The target is a DUF1059 domain-containing protein from Paraburkholderia: MTRKYIDCREFPSETNCTVALSADSDGELLEAAVQHAVSVHKHADSPELREQLKTLFHEGTPPVEARHA

The starting antibody Fv, numbered sequentially along each chain (H: heavy, L: light, target residues unprefixed): VH: QVQLQQSGPRLVRPSQTLSLTCAISGDSVSSSGVAWSWIRQSPSRGLEWLGRTFYYSKWYNDYAVSVKSRITVNPDTSRNQFTLQLNSVTPEDTALYYCAREPSSGEKSFLGYFDYWGQGTLVTVSS VL: QSALTQPASVSGSPGQSITISCTGTSSRKRRLNDVNWYQQHPDKAPKVLLYETSKRPSGVSSRFSGSKSGNTASLTISGLQAEDQADYHCSSYEIFLLLVFGGGTKLTVL

Computed backbone of the complex, before any changes:
Amino acid sequence: MTRKYIDCREFPSETNCTVALSADSDGELLEAAVQHAVSVHKHADSPELREQLKTLFHEGTPPVEARHA
Amino acid sequence: QVQLQQSGPRLVRPSQTLSLTCAISGDSVSSSGVAWSWIRQSPSRGLEWLGRTFYYSKWYNDYAVSVKSRITVNPDTSRNQFTLQLNSVTPEDTALYYCAREPSSGEKSFLGYFDYWGQGTLVTVSS
Amino acid sequence: QSALTQPASVSGSPGQSITISCTGTSSRKRRLNDVNWYQQHPDKAPKVLLYETSKRPSGVSSRFSGSKSGNTASLTISGLQAEDQADYHCSSYEIFLLLVFGGGTKLTVL
């Protein structure tokens, strides 16, 4: 089990979203990220969205300051 | 050889609905994972992606936030085409409208680019 | 503001190389996703030149190349020819903005 996160600060959005999500399992993180993308960023929940979100996971916990590119 | 042929009116009055059709040959609108998009172009805004429809086990739509409240993109499998409806138009919707195909590679996510485009339809919104 | 910034115009002479930039814009640090490049001649639809930053579809000349460094992607056209005079657009799939285009760059061949 490896804790992972996804961090909106890495991506442009209409609102300059600052949300970061973390979980101990990929399944939990994916479901949280999907619900956030659908409800906040107005994506459709599709196989395409889910595959793209998985590629954006990082190991560890989100930093206090945004990650450097 | 995929070809996209556009049709629809070129003049629309403010507050009306802009409707365009894109007929597809050489591919199917229901091809799995292939997306069918509308894109418009104006001198002031450049190219602007509006929305898409695609089939992957079921039908999906994605729309640009800027037009999401006014746009519908529908497939028509019986005629092998897809349509744009943009409600409540204003002169700011005046643009050259394109339909375009976004290809899929089997196991991989959508490729994110447009390999075939329609010929373009200049739509003027004016009173 | 567009999420992708391009110079409004660039120019070059036949035989030279030129580079067109496409820079992600944000109020926060972020990574730039892969970009695609399109060429558009007057009165014609755009034509894809590069996808995934540097990959050329079949039929696109090797004079067109692409790269990415930091927050900037670049299209390089080597051996500039008169027919390269056109508008050039970058685009990217941005997970939360979906598909975005840069503002476009007019290339003039002098």

Every structure and effect on binding described here comes from computation, not experiment.

How does the variant with F to I at position H:110, I to A at L:95 and F to W at L:96 compare with the starting sequence?

Result: It falls short in predicted affinity and is dropped. Neither design is placed reliably on the target, so contacts cannot explain the effect of these CDR-H3 and CDR-L3 mutations.

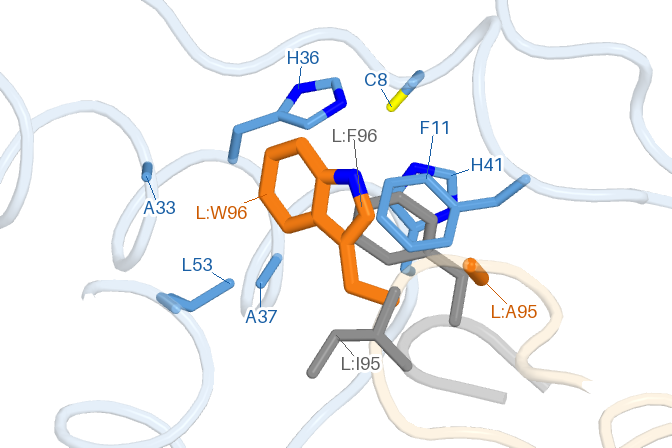
F to W at L:96 and I to A at L:95 near target C8, F11, H41 and L53, with old side chains gray, new ones orange and target residues blue. Throughout, dashed lines are the polar contacts of just the one model drawn; the text follows the consensus of the predictions, so the two can differ.

Do F to T at position H:54 and R to M at L:30 favour or disfavour binding?

Result: They are predicted to disfavour it, so the parent sequence stays. CDR-H2 loses an aromatic ring and CDR-L1 a positive charge, but no dependable model shows which matters.

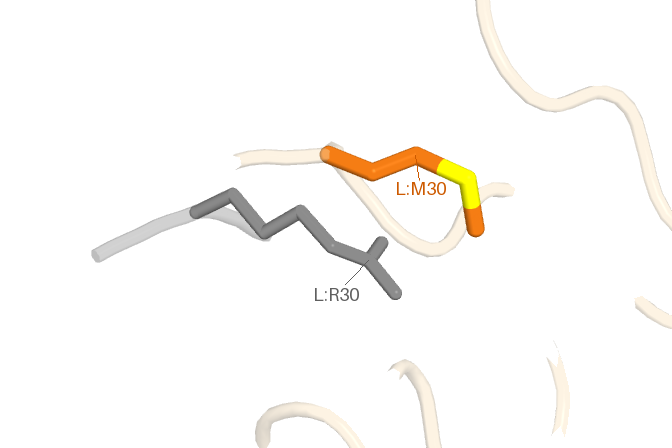
R to M at L:30, with the old binder laid onto the new pose and no target residue close enough to draw.

Do R to P at position H:52, K to G at L:29 and F to H at L:96 improve affinity?

Result: No, predicted affinity is about steady, and they are not kept. The variant does adopt a defined pose. In CDR-L3, L:H96 hydrogen-bonds to the backbone of target C8, lies against C8, F11, S13, C17 and H41, and bonds to H43 through its own backbone. L:G29 only grazes E10, and H:P52 makes no lasting contact.

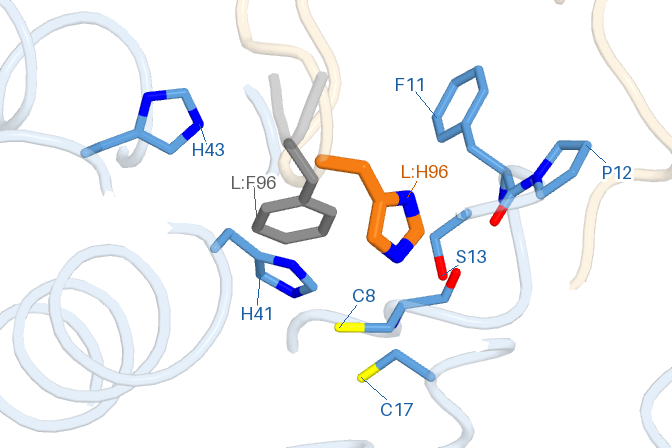
F to H at L:96 among target C8, F11, S13, C17, H41 and H43.

Does E to D at position L:94 weaken or strengthen the binder's grip?

Result: It weakens the predicted grip and is discarded. Aspartate keeps the charge of this CDR-L3 residue but shortens its reach. Without a trustworthy pose, the cause remains unclear.

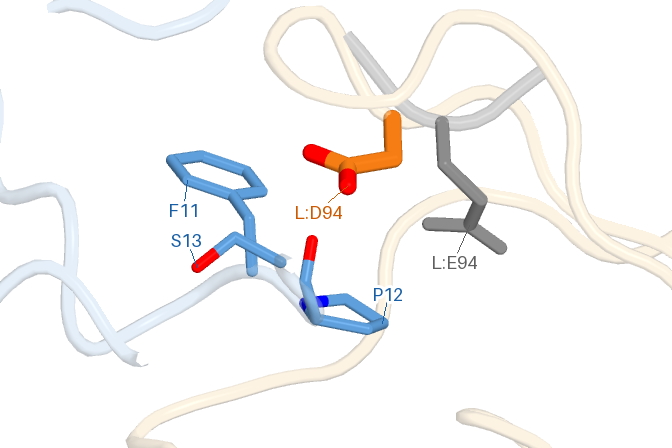
E to D at L:94 beside target F11, P12 and S13.

How does the variant with S to G at position H:105 compare with the parent sequence?

Result: It outperforms the parent in predicted affinity and replaces it. The antibody now has a well-defined placement, although H:G105 itself makes no consistent contact. Glycine allows more backbone conformations, so it may help CDR-H3 settle.

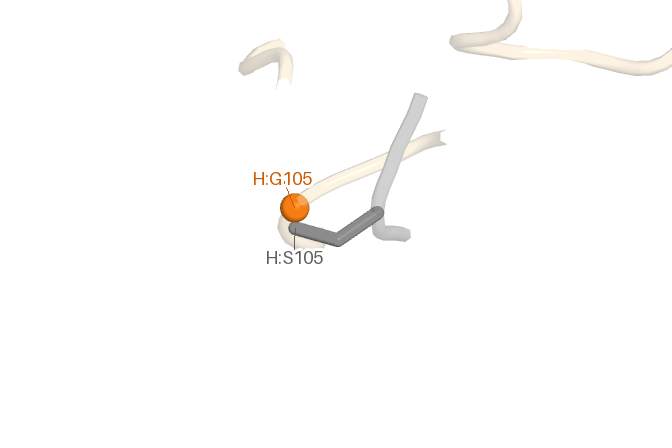
S to G at H:105, with no target residue near enough to show.

Do K to A at position L:29, R to K at L:31 and L to R at L:97 favour or disfavour binding?

Result: They disfavour modelled binding and are dropped. In the parent, L:K29 rests against target H68 and L:L97 against P12 and S13, while the variant's placement is uncertain. A charged arginine may suit the proline surface poorly, but its effect is not isolated.

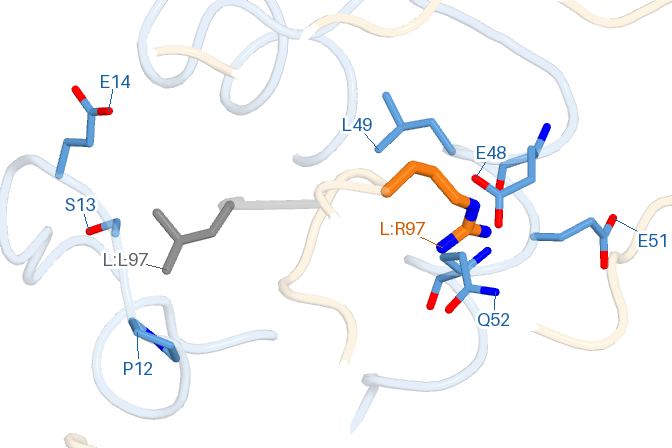
L to R at L:97, laid onto the parent's pose near target P12, S13, E48 and Q52.

Do F to V at position H:54, F to R at H:110 and Y to D at L:93 improve affinity?

Result: No, computed affinity is essentially unchanged, and the parent stays. H:R110 keeps the contact with target E48 and adds a salt bridge to it. However, the smaller H:V54 loses S46, and L:D93 scarcely reaches Q52, where the tyrosine rested. Gain and losses may cancel.

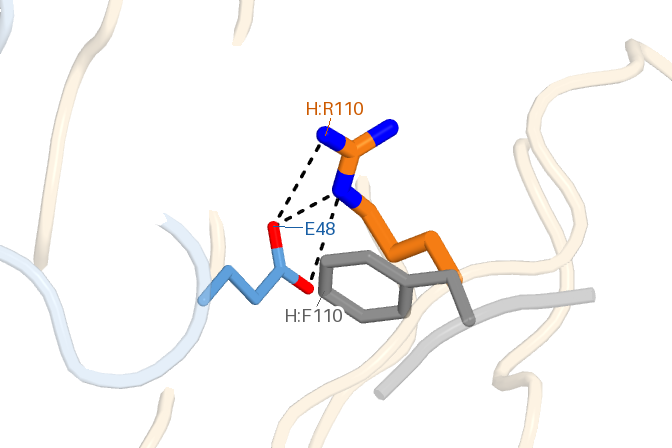
F to R at H:110 beside target E48.

Do Y to L at position L:93, I to L at L:95 and F to W at L:96 weaken or strengthen the grip?

Result: They strengthen the predicted grip, and all are carried forward. The larger ring of L:W96 retains target C8, S13, A37 and H41 while trading F11 for H36. L:L95 still nestles against F11, Q52, L53 and L56, but loses a backbone hydrogen bond to H43. L:L93 lets go of Q52, and L:R31 gains a salt bridge to E10. The same tryptophan appeared in a losing variant with alanine at L:95, so it may need a bulky hydrophobic neighbour, though other differences cloud the comparison.

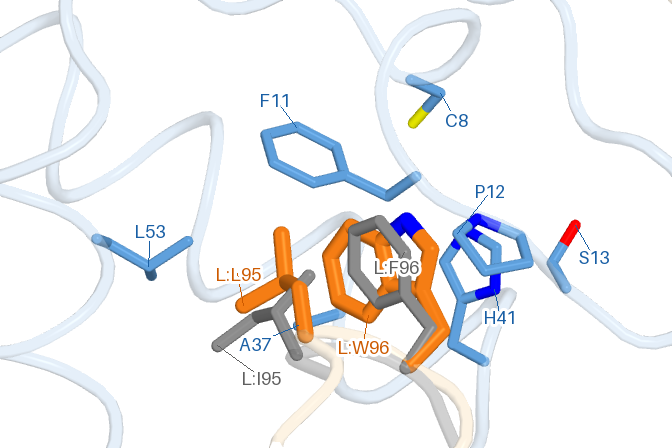
F to W at L:96 and I to L at L:95 among target C8, F11, A37, H41 and L53.

How does the variant with K to T at position H:108, F to V at H:110 and K to V at L:29 compare with the parent sequence?

Result: It falls short in predicted affinity and is set aside. H:T108 loses the lysine's contacts with target P47 and E51, H:V110 meets E51 instead of E48, and L:V29 meets F11 and P12 instead of R67. The antibody shifts, gaining hydrogen bonds to H43 and Q52, but L:L95 exchanges Q52 and L53 for C8, which L:W96 loses. The shorter CDR-H3 side chains may brace the target helix less well.

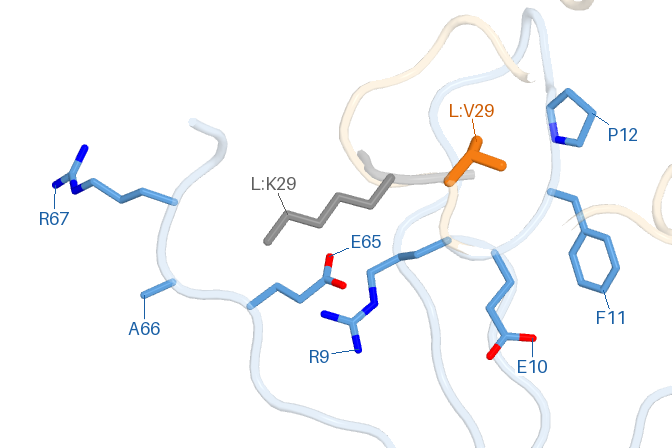
K to V at L:29 with target F11, P12 and R67.

Do K to V at position L:29 and L to Y at L:98 favour or disfavour binding?

Result: They are predicted to favour it and join the parent sequence. L:Y98 lies against target H43, as leucine did, and adds a hydrogen bond to it. L:V29 leaves R67 and brushes the loop from R9 to P12. The new bond is a plausible contributor, but either mutation could be responsible.

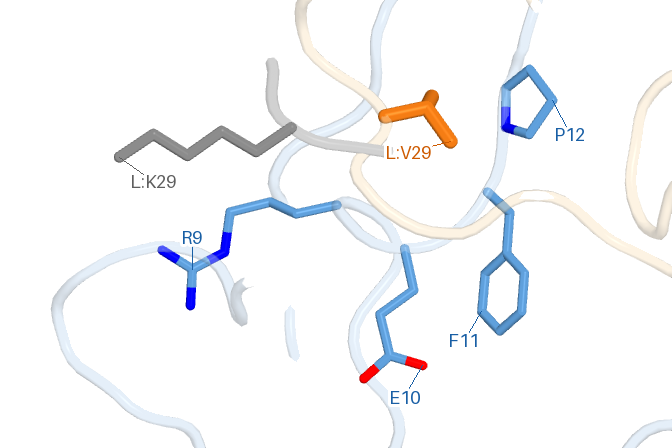
K to V at L:29 near target R9 to P12, with the old binder laid onto the new pose.

Do S to P at position H:109 and F to V at H:110 improve affinity?

Result: No, predicted affinity drops sharply, and neither is kept. In the parent, H:F110 leans on target E48 and H:S109 has no stable partner. The variant cannot be placed reliably. Proline may distort CDR-H3 while valine removes aromatic surface.

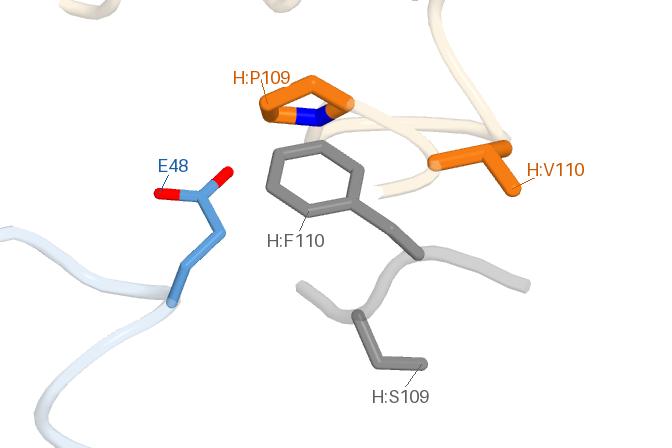
F to V at H:110 and S to P at H:109 near target E48.

Do P to T at position H:103, E to M at L:94 and Y to G at L:98 weaken or strengthen the grip?

Result: They greatly strengthen the predicted grip, and all are retained. Their own contacts do not explain this: H:T103 stays out of steady contact, L:M94 touches target P12 less than glutamate did, and L:G98 gives up H43. Elsewhere, H:S109 gains side-chain and backbone hydrogen bonds to E51, which H:F110 now also touches, while H:K108 leaves P47 and E51 and H:F54 leaves S46. Removing a proline or adding a glycine may let the loops reseat along the helix.

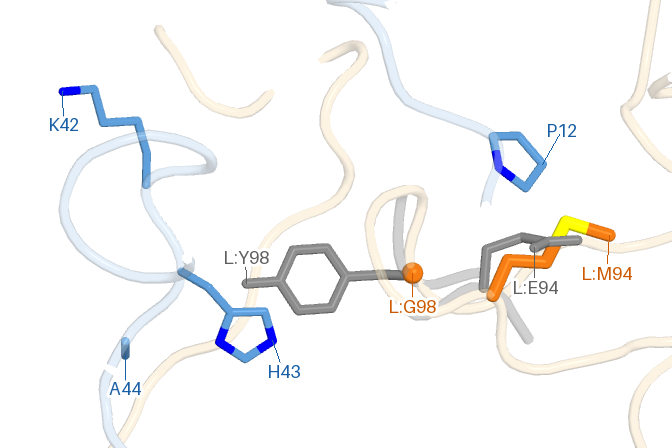
E to M at L:94 and Y to G at L:98 near target P12 and H43.

How does the variant with F to W at position H:54, S to L at H:109 and L to F at L:97 compare with the parent sequence?

Result: It falls far short in predicted affinity and is rejected. Each mutation enlarges a residue already in contact: H:F54 with target E48, H:S109 with E51, and L:L97 with P12 and S13. No reliable pose remains, perhaps through crowding or loss of the serine's hydrogen-bonding hydroxyl.

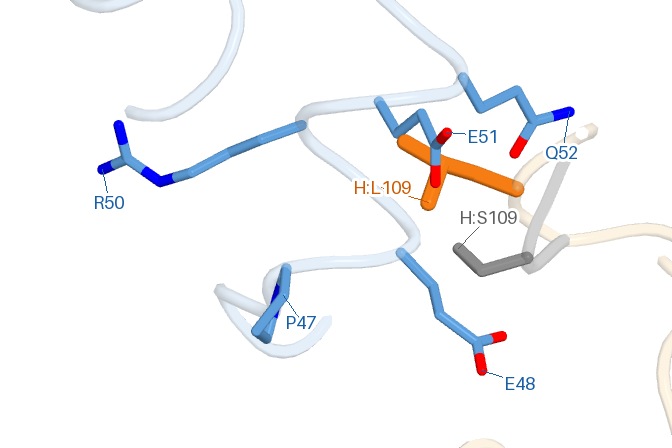
S to L at H:109, laid onto the parent's pose near target E48 and E51.

Do G to E at position H:106 and F to V at H:110 favour or disfavour binding?

Result: They disfavour computed binding, so the parent stands. H:E106, like the glycine, finds no steady partner, and H:V110 keeps target E51 and Q52 but loses T55. H:L111 gains a hold on E48, yet H:R52 loses its salt bridge there, H:S109 its backbone bond to E51, and L:L97 its contact with S13. Valine may be too short, and added negative charge may suit this acidic helix poorly.

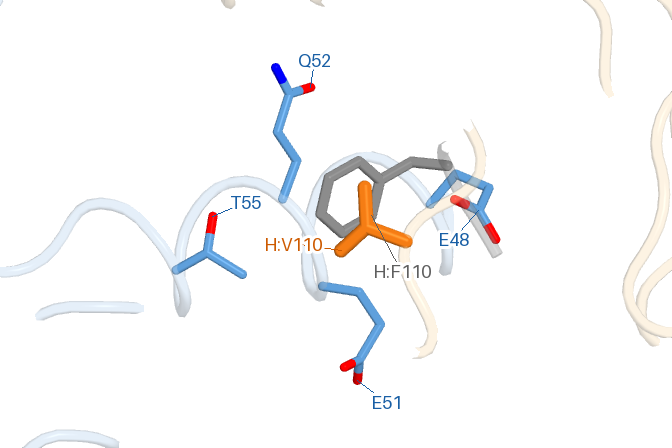
F to V at H:110 beside target E48, E51, Q52 and T55.

Do F to Y at position H:54, Y to L at H:60 and L to N at L:93 improve affinity?

Result: No, predicted affinity drops steeply, and they are discarded. H:Y60 covers target D45, S46 and P47, whereas leucine only skims P47. The parent's contacts from H:F54 to E48 and L:L93 to Q52 become marginal. H:F110 also loses E51 and T55, and L:R28 its bond to the F11 backbone, suggesting that the interface loosens across both chains.

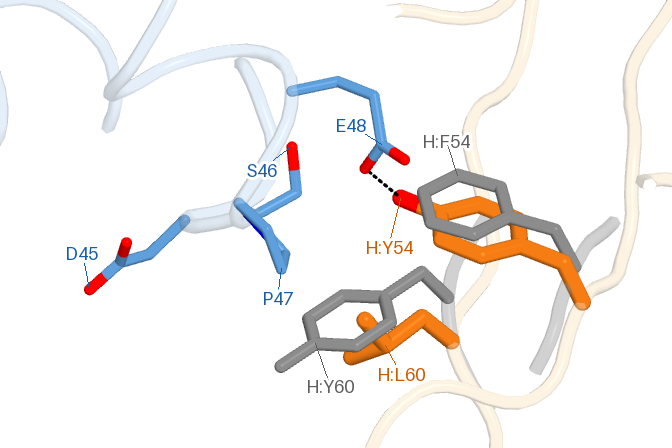
Y to L at H:60 and F to Y at H:54 beside target D45 to E48.

Which design is best overall?

The last parent sequence is predicted to bind far better than the start. It carries the new residues H:T103, H:G105, L:V29, L:L93, L:M94, L:L95, L:W96 and L:G98: VH: QVQLQQSGPRLVRPSQTLSLTCAISGDSVSSSGVAWSWIRQSPSRGLEWLGRTFYYSKWYNDYAVSVKSRITVNPDTSRNQFTLQLNSVTPEDTALYYCARETSGGEKSFLGYFDYWGQGTLVTVSS VL: QSALTQPASVSGSPGQSITISCTGTSSRVRRLNDVNWYQQHPDKAPKVLLYETSKRPSGVSSRFSGSKSGNTASLTISGLQAEDQADYHCSSLMLWLGLVFGGGTKLTVL

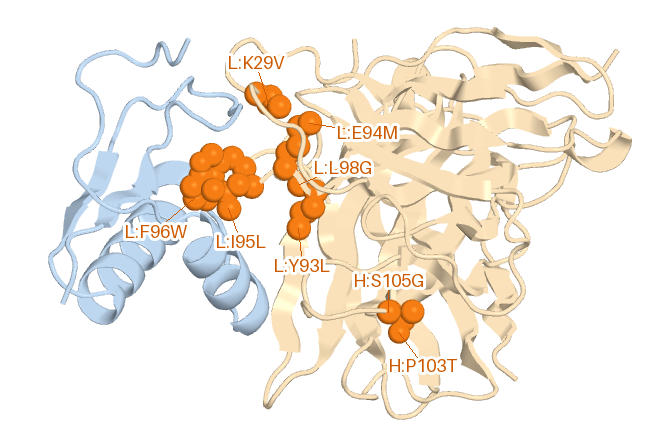
The final complex, with the target pale blue, the binder pale orange and side chains that differ from the start as orange spheres.

What does this target want from a binder?

The predictions favour a hydrophobic CDR-L3, with leucine at L:95 against target F11, L53 and L56, tryptophan at L:96 against C8, A37 and H41, and leucine at L:97 on P12. Beside it, L:R28 supplies hydrogen bonds to the target loop's backbone.

Around the acidic helix, they favour aromatic rings at H:54, H:60 and H:110, together with polar partners: H:R52 for E48 and H:S109 for E51. Glycine at H:105, the only gain traced to a single mutation, suggests that loop freedom also helps.

They weigh against valine at H:110, proline or leucine at H:109, leucine at H:60, and arginine or phenylalanine at L:97, although each of these is seen only alongside other mutations.